# Mutants of a minibinder against a DUF306 domain-containing protein

The target was a DUF306 domain-containing protein from Hyphomicrobiales.

Target sequence: MTKTAAALALLLSLGASSAHAAPAGKPDFLGKWTIVSSQPAPWSKPGGKPVASDLKALIGHDVTFRKDRIDAPSPLRCRKPHYEIKAYTPDLLFQGSLTDPDKQATALGYGKSMATLETGCEGAFDFHFLDNDSAMFGLNNRLYRLERKKP

Starting binder sequence: LEELVKLLEKLLKNPDVPDAVKEAIEETLEELAEIAEEGKRKGKSEKDVMKEQVLAVKLLARAVEDNEDVPDEIYDEFQKEAKAFREELRAVIA

Here is the predicted structure of the unmutated complex.
Amino acid sequence: MTKTAAALALLLSLGASSAHAAPAGKPDFLGKWTIVSSQPAPWSKPGGKPVASDLKALIGHDVTFRKDRIDAPSPLRCRKPHYEIKAYTPDLLFQGSLTDPDKQATALGYGKSMATLETGCEGAFDFHFLDNDSAMFGLNNRLYRLERKKP
Amino acid sequence: LEELVKLLEKLLKNPDVPDAVKEAIEETLEELAEIAEEGKRKGKSEKDVMKEQVLAVKLLARAVEDNEDVPDEIYDEFQKEAKAFREELRAVIA
């Protein structure tokens, strides 16, 4: 183990490659997450206004993935989930709503393949992971960001 | 899609389905037809028409999820057919 500035540069490289590399395995999604922010979806019209009731109902609220239910505000609530993790290409993100999938996925911070949680509840949404601790879903021409809630 | 529409038409006749859900089903059936007609008129691809239709079905699925008076058997049957339609879109995209 080296104590030099070169060792620090190497450690930063290792941190970047290991800390930010998308996991090849299944994200450990069970537990509590928070909807922390939203942005206009890439397919939305410029100047479109968000649905105020959606923002109030969603931002700052928790989503808890349990084995037998999803505790969340509507429309994320689910009374009988059947979870699957699948690999999605950009064309599949947000129910196929991206109009220029490769470019738009990259601009959002995605890659060529994204671990995606399918909840098995068609009234809820798929959650497309950016990494093990963050994901997005789309609603009413907006994308919402979920982040794992810290204990 | 054809199997999901058959189910929805069957559910409209089922007395165990809450009236609010029947109303949502009627609106969804109309919207699915309007999307198909507009898509044909505007020359949209089959994929683009299906994308819009999947979103319409998702809104209905939300109404079903939020109504606790929907019997479990009907809920399960609807989820199965709605998932099957979404998987049709995935196959067209992939």

All structures, and all judgments of whether a mutation helped, harmed or maintained binding, came from computation rather than measurement.

## R90E and I93H

The binder mutations R90E and I93H, both in helix 4, were predicted to destabilize the complex. R90 had rested against target Y88 and L92 and formed a salt bridge with E118, while I93 had touched target D91 and L92. Neither replacement held a lasting contact, so this end of the helix probably lost its hold on the target. The starting design was kept.

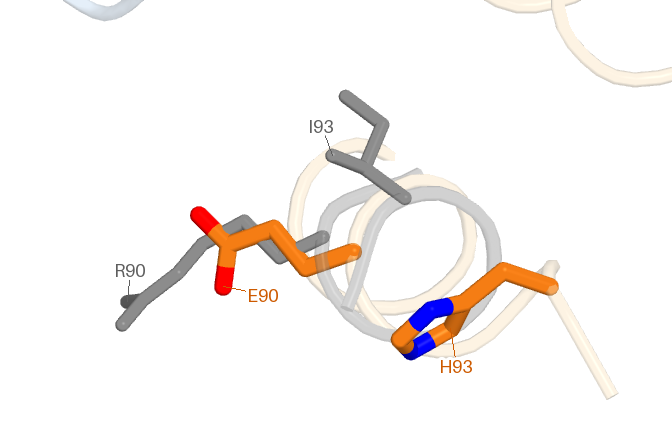
R90E and I93H, with the old binder overlaid on the new pose and old side chains gray, new ones orange and target residues blue, although none of the last lies near enough to be drawn. Throughout, dashed lines are the polar contacts of just the one model drawn; only those that persist from model to model count as bonds in the text.

## R62K and K83M

The R62K/K83M mutant was a poorer predicted binder than the starting design. In helix 3, lysine at position 62 lay against target S74, whereas arginine had met P75. In helix 4, methionine reached target G120 but gave up the salt bridge to E84 and the contact with E122 that K83 had made. Removing a positive charge from this acidic patch may have contributed.

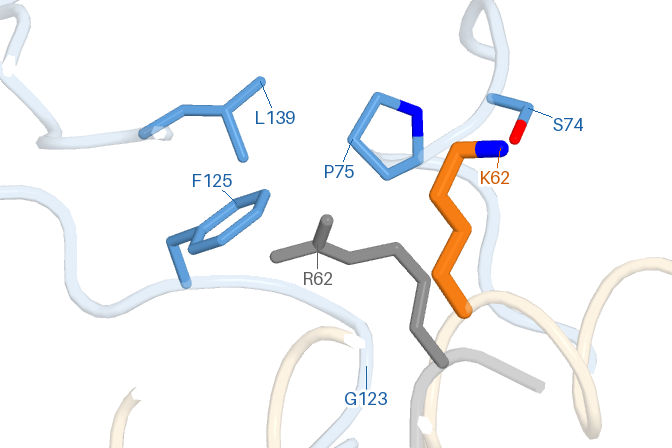
R62K with target S74, P75, G123, F125 and L139.

## R86K and I93R

The calculation disfavored R86K with I93R. Binder R86 had paired with target E118, E122 and D126; lysine, whose charged group is more compact, no longer engaged E118. R93 gained a salt bridge to target D91 but lost the isoleucine's contact with L92. The new ion pair apparently did not make up for these losses.

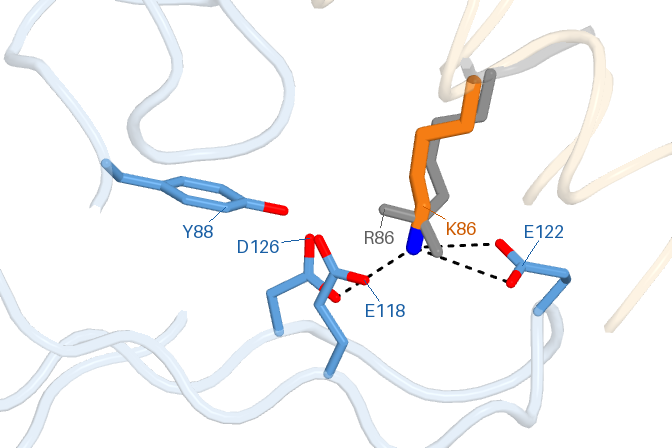
R86K with target Y88, E118, E122 and D126.

## L55I and A82G

L55I and A82G together left predicted stability about the same. Binder L55 had only grazed target Q95 and S97, and isoleucine made no persistent contact. Glycine at position 82 lost most of the alanine's contact with target E122, but binder F78 now met that residue, perhaps compensating. The starting design remained the best design so far.

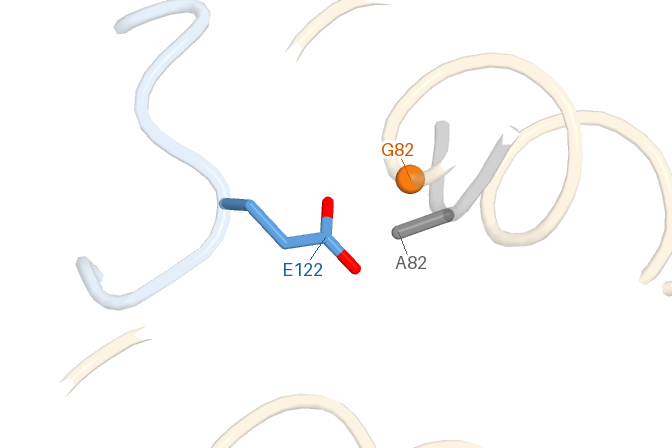
A82G with target E122.

## K58H and V70D

With K58H and V70D, the binder was far less likely to bind, by the model. K58 had lain against target Q95 and F125 and hydrogen-bonded to the backbone of E122 and A124. Binder V70, in a loop, had hydrogen-bonded through its own backbone to target R79. The mutant could not be placed reliably, so its contacts were unknown, but histidine may have been too short to take over the lysine's role.

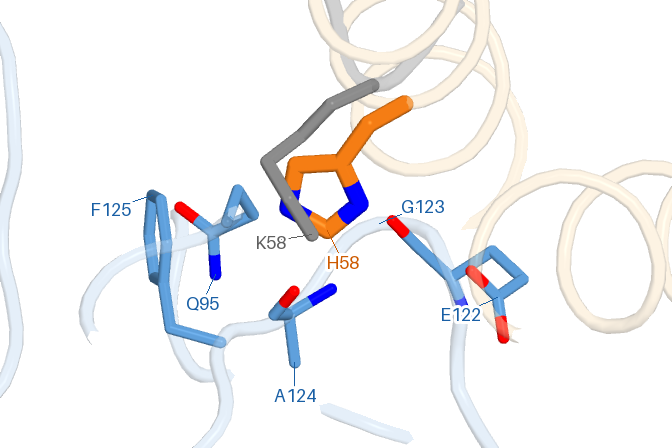
K58H, overlaid on the earlier design's pose, with target Q95, E122, G123, A124 and F125.

## Y75L and I93V

Y75L combined with I93V was predicted to destabilize the complex. The ring of binder Y75, in helix 4, had lain against target R79 and K80, whereas leucine only brushed R79. Valine at position 93 retained target L92 but not D91. Both smaller side chains covered less of the target, a plausible reason for the decline.

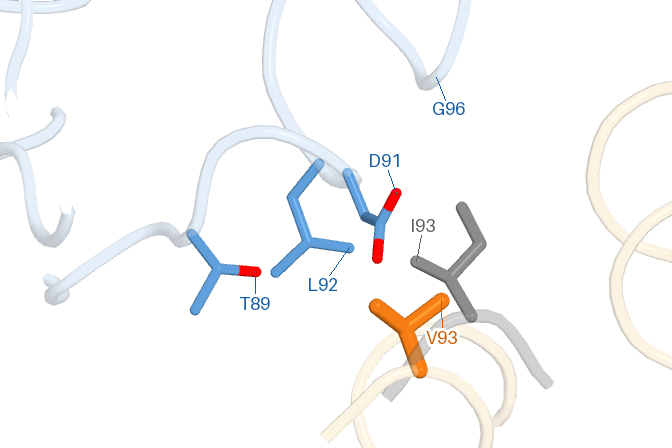
I93V with target T89, D91, L92 and G96.

## A61E and K83R

The A61E/K83R mutant was disfavored by the calculation. Binder A61, in helix 3, had sat against target E122, and glutamate there brought like charges together. R83 hydrogen-bonded to target H82 and the G120 backbone, abandoning the lysine's salt bridge with E84. Binder K58 also lost its hydrogen bonds to the target backbone. Repulsion and these lost bonds probably outweighed the gains.

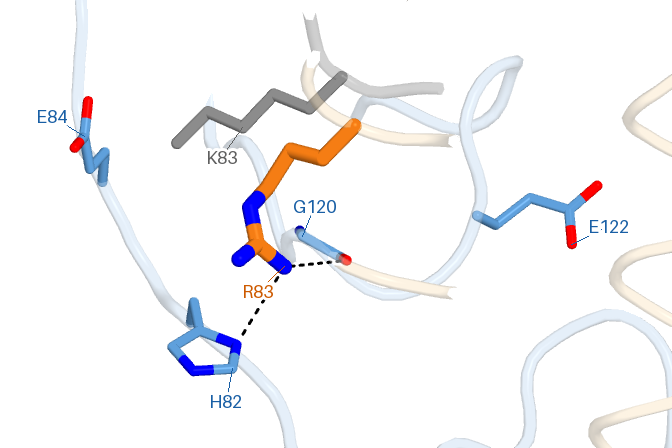
K83R with target H82, E84, G120 and E122.

## R62Q and Q79N

R62Q and Q79N produced a better predicted binder. Glutamine at position 62 kept the contact with target P75, and also settled against G123 and hydrogen-bonded to its backbone. Binder N79 preserved the glutamine's hydrogen bond to the target E122 backbone. Binder K58 traded target Q95 for G123, and binder D66 lost a hydrogen bond to target S74.

A neutral amide seemed to suit the exposed backbone at G123, although the mutations were not tested separately. Both were carried forward in what became the best design so far.

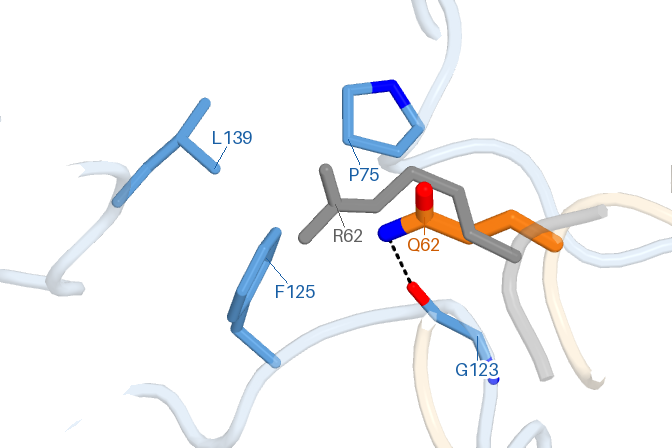
R62Q with target P75, G123, F125 and L139.

## E65Q and A94I

Adding E65Q and A94I to the new design was predicted to destabilize the complex severely. Binder E65, in helix 3, had rested against target C78 and hydrogen-bonded to the R79 backbone; glutamine bonded to the R77 backbone instead. At the binder's C terminus, A94 had skimmed target D91, and isoleucine reached L92. These modest shifts did not explain the size of the loss, though a carboxylate may better suit this basic loop.

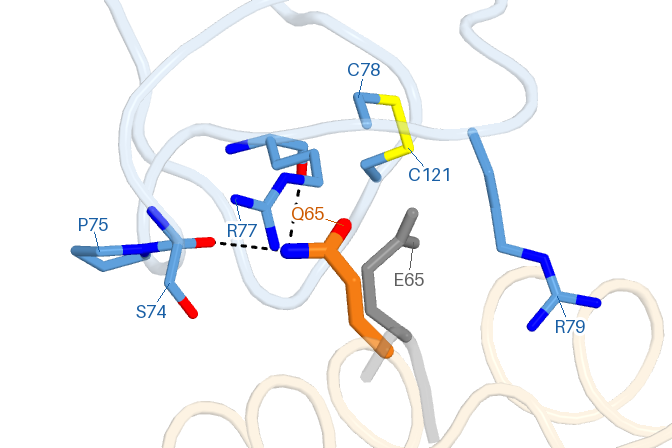
E65Q with target S74, P75, R77, C78, R79 and C121.

## K58S and A82Q

The K58S/A82Q mutant was a much poorer predicted binder. K58 had touched target G123 and F125 and bonded to the backbone of E122 and A124, while binder A82 had fitted against target E122. No dependable arrangement of the complex emerged. Serine probably lacked the lysine's reach, and glutamine may have crowded E122.

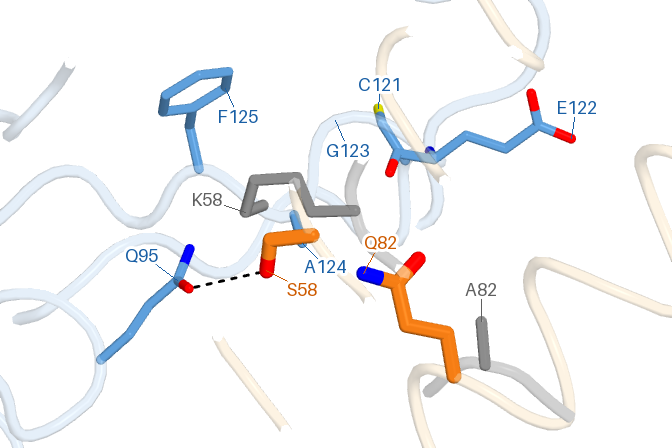
K58S and A82Q with target Q95, C121, E122, G123, A124 and F125.

## E65Q and I93T

The calculation strongly disfavored E65Q paired with I93T. Binder E65 had engaged target C78 and R79, and I93 had covered target D91 and L92, but the mutant's position was too uncertain for new contacts to be assigned. E65Q had now accompanied a large loss with different partners, suggesting that the glutamate's charge mattered.

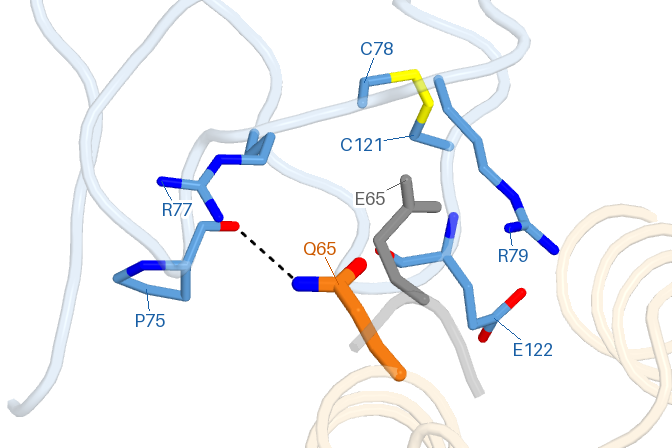
E65Q with target P75, R77, C78, R79, C121 and E122.

## V70L and I93R

V70L with I93R made binding much less likely, by the model. The backbone hydrogen bond from binder V70 to target R79 gave way to a marginal contact, perhaps because leucine shifted the loop. R93 bonded to the target D91 backbone but left L92, and binder K51 no longer lay against target G96. Both ends of the interface thus appeared to loosen.

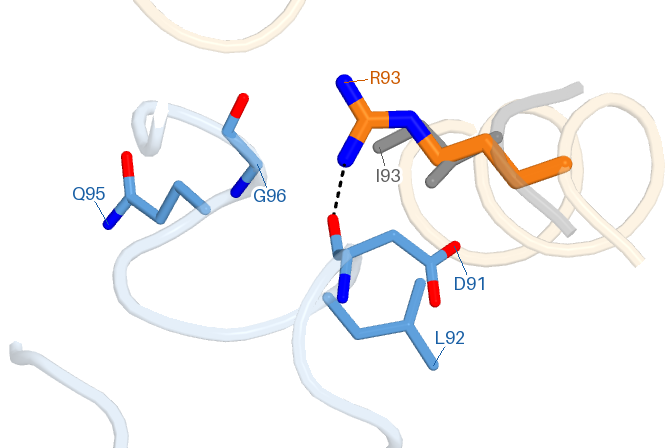
I93R with target D91, L92, Q95 and G96.

## D66T and I93E

D66T and I93E were predicted to weaken the complex greatly, and the model found no trustworthy placement for the mutant. Binder D66, in helix 3, had formed a salt bridge with target R77, which neutral threonine could not reproduce. I93E put an acid where a hydrophobic side chain had met target L92 and the acidic D91. Either change could have been responsible.

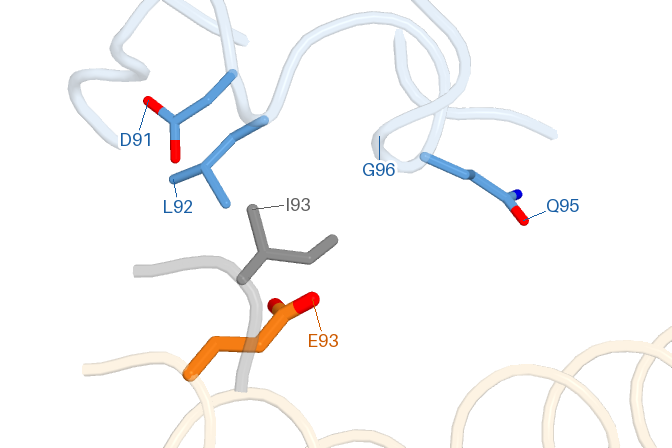
I93E with target D91, L92, Q95 and G96.

## L1P and K58R

The L1P/K58R mutant was favored by the calculation. Binder position 1 made no sustained target contact as either leucine or proline. R58 stayed against target G123 and F125, and hydrogen-bonded to the backbone of G123 and G138, where lysine had bonded to E122 and A124. Arginine's length and broad hydrogen-bonding head offered the likelier explanation, though an effect of proline was not excluded. The mutant became the best design so far, with both mutations retained.

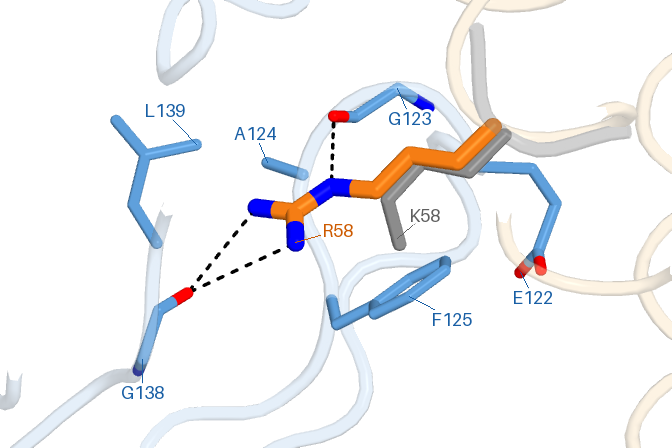
K58R with target E122, G123, A124, F125, G138 and L139.

## R58N and E68A

R58N and E68A gave a far poorer predicted binder. R58 had engaged target G123, F125 and G138, whereas E68, in a binder loop, had only glanced off target R79. The mutant's binding geometry was unresolved. As with histidine and serine, a shorter side chain at position 58 probably failed to reach the target backbone.

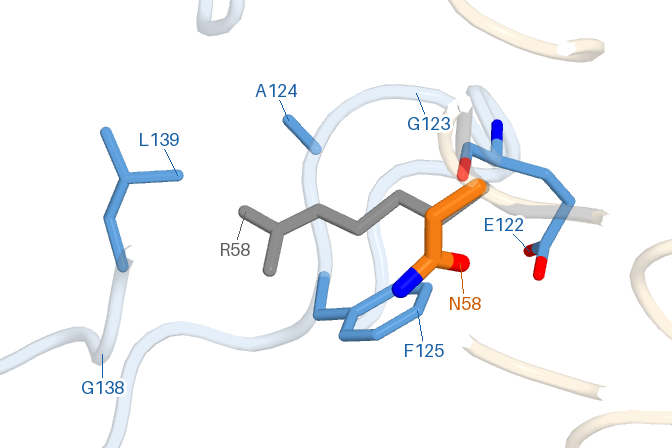
R58N, overlaid on the earlier design's pose, with target E122, G123, A124, F125, G138 and L139.

## E87M and R90N

E87M and R90N, both in helix 4, were predicted to stabilize the complex. Binder E87 had paired with target K86 but sat near the like-charged E118; methionine lay against E118 without that repulsion. Binder R90 had conversely paired with target E118 but sat near the like-charged K86. Asparagine gave up both interactions while keeping a hydrogen bond to target Y88 and contact with L92, which the earlier R90E mutant had lacked.

Binder K83 also moved against target E118, and close to K86. Neutral residues may have suited this patch of mixed charge, though neither mutation could be credited alone. Both were kept.

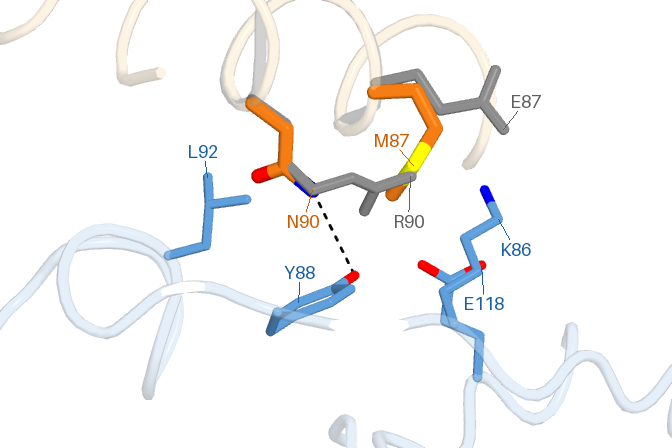
R90N and E87M with target K86, Y88, L92 and E118.

## The final design

The best design overall carried L1P, K58R, R62Q, Q79N, E87M and R90N. It was a far better predicted binder than the starting design, and its interface was modelled with confidence.

Final binder sequence: PEELVKLLEKLLKNPDVPDAVKEAIEETLEELAEIAEEGKRKGKSEKDVMKEQVLAVRLLAQAVEDNEDVPDEIYDEFNKEAKAFRMELNAVIA

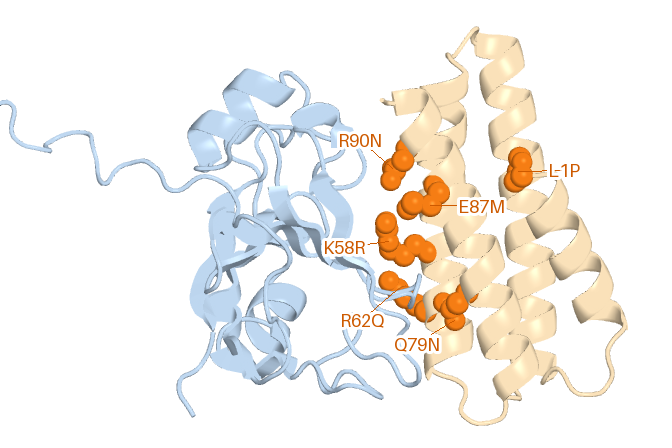
The whole final complex, with the target pale blue, the binder pale orange and side chains that differ from the start shown as orange spheres.

## What the predictions favored against this target

Because mutations were made in pairs, preferences at single positions remained inferences. The target loop from E122 to F125 was central. The predictions favored a long, basic side chain at binder position 58, preferably arginine, which in the final model touched G123 and F125 and bonded to the A124 backbone. They also favored neutral amides at binder positions 62 and 79 to bond to this loop's backbone, with small residues at 61 and 82 beside target E122.

Facing the basic target residues R77, R79 and K80, the favored binder kept acidic E65, D66, D72 and D76, aromatic Y75 and loop residue V70. Binder K83 and R86 supplied positive charge to target E84, E118, E122 and D126. Farther along helix 4, the predictions favored neutral M87 against target E118, N90 to bond to Y88, and hydrophobic I93 against D91 and L92.

The changes to avoid, by the model, were shortening binder residue 58, neutralizing E65 or D66, placing an acid beside target E122, and the substitutions tried at binder V70, Y75, K83 and R86. Every mutant that replaced I93, whether with a charged, polar or smaller residue, was a poorer predicted binder.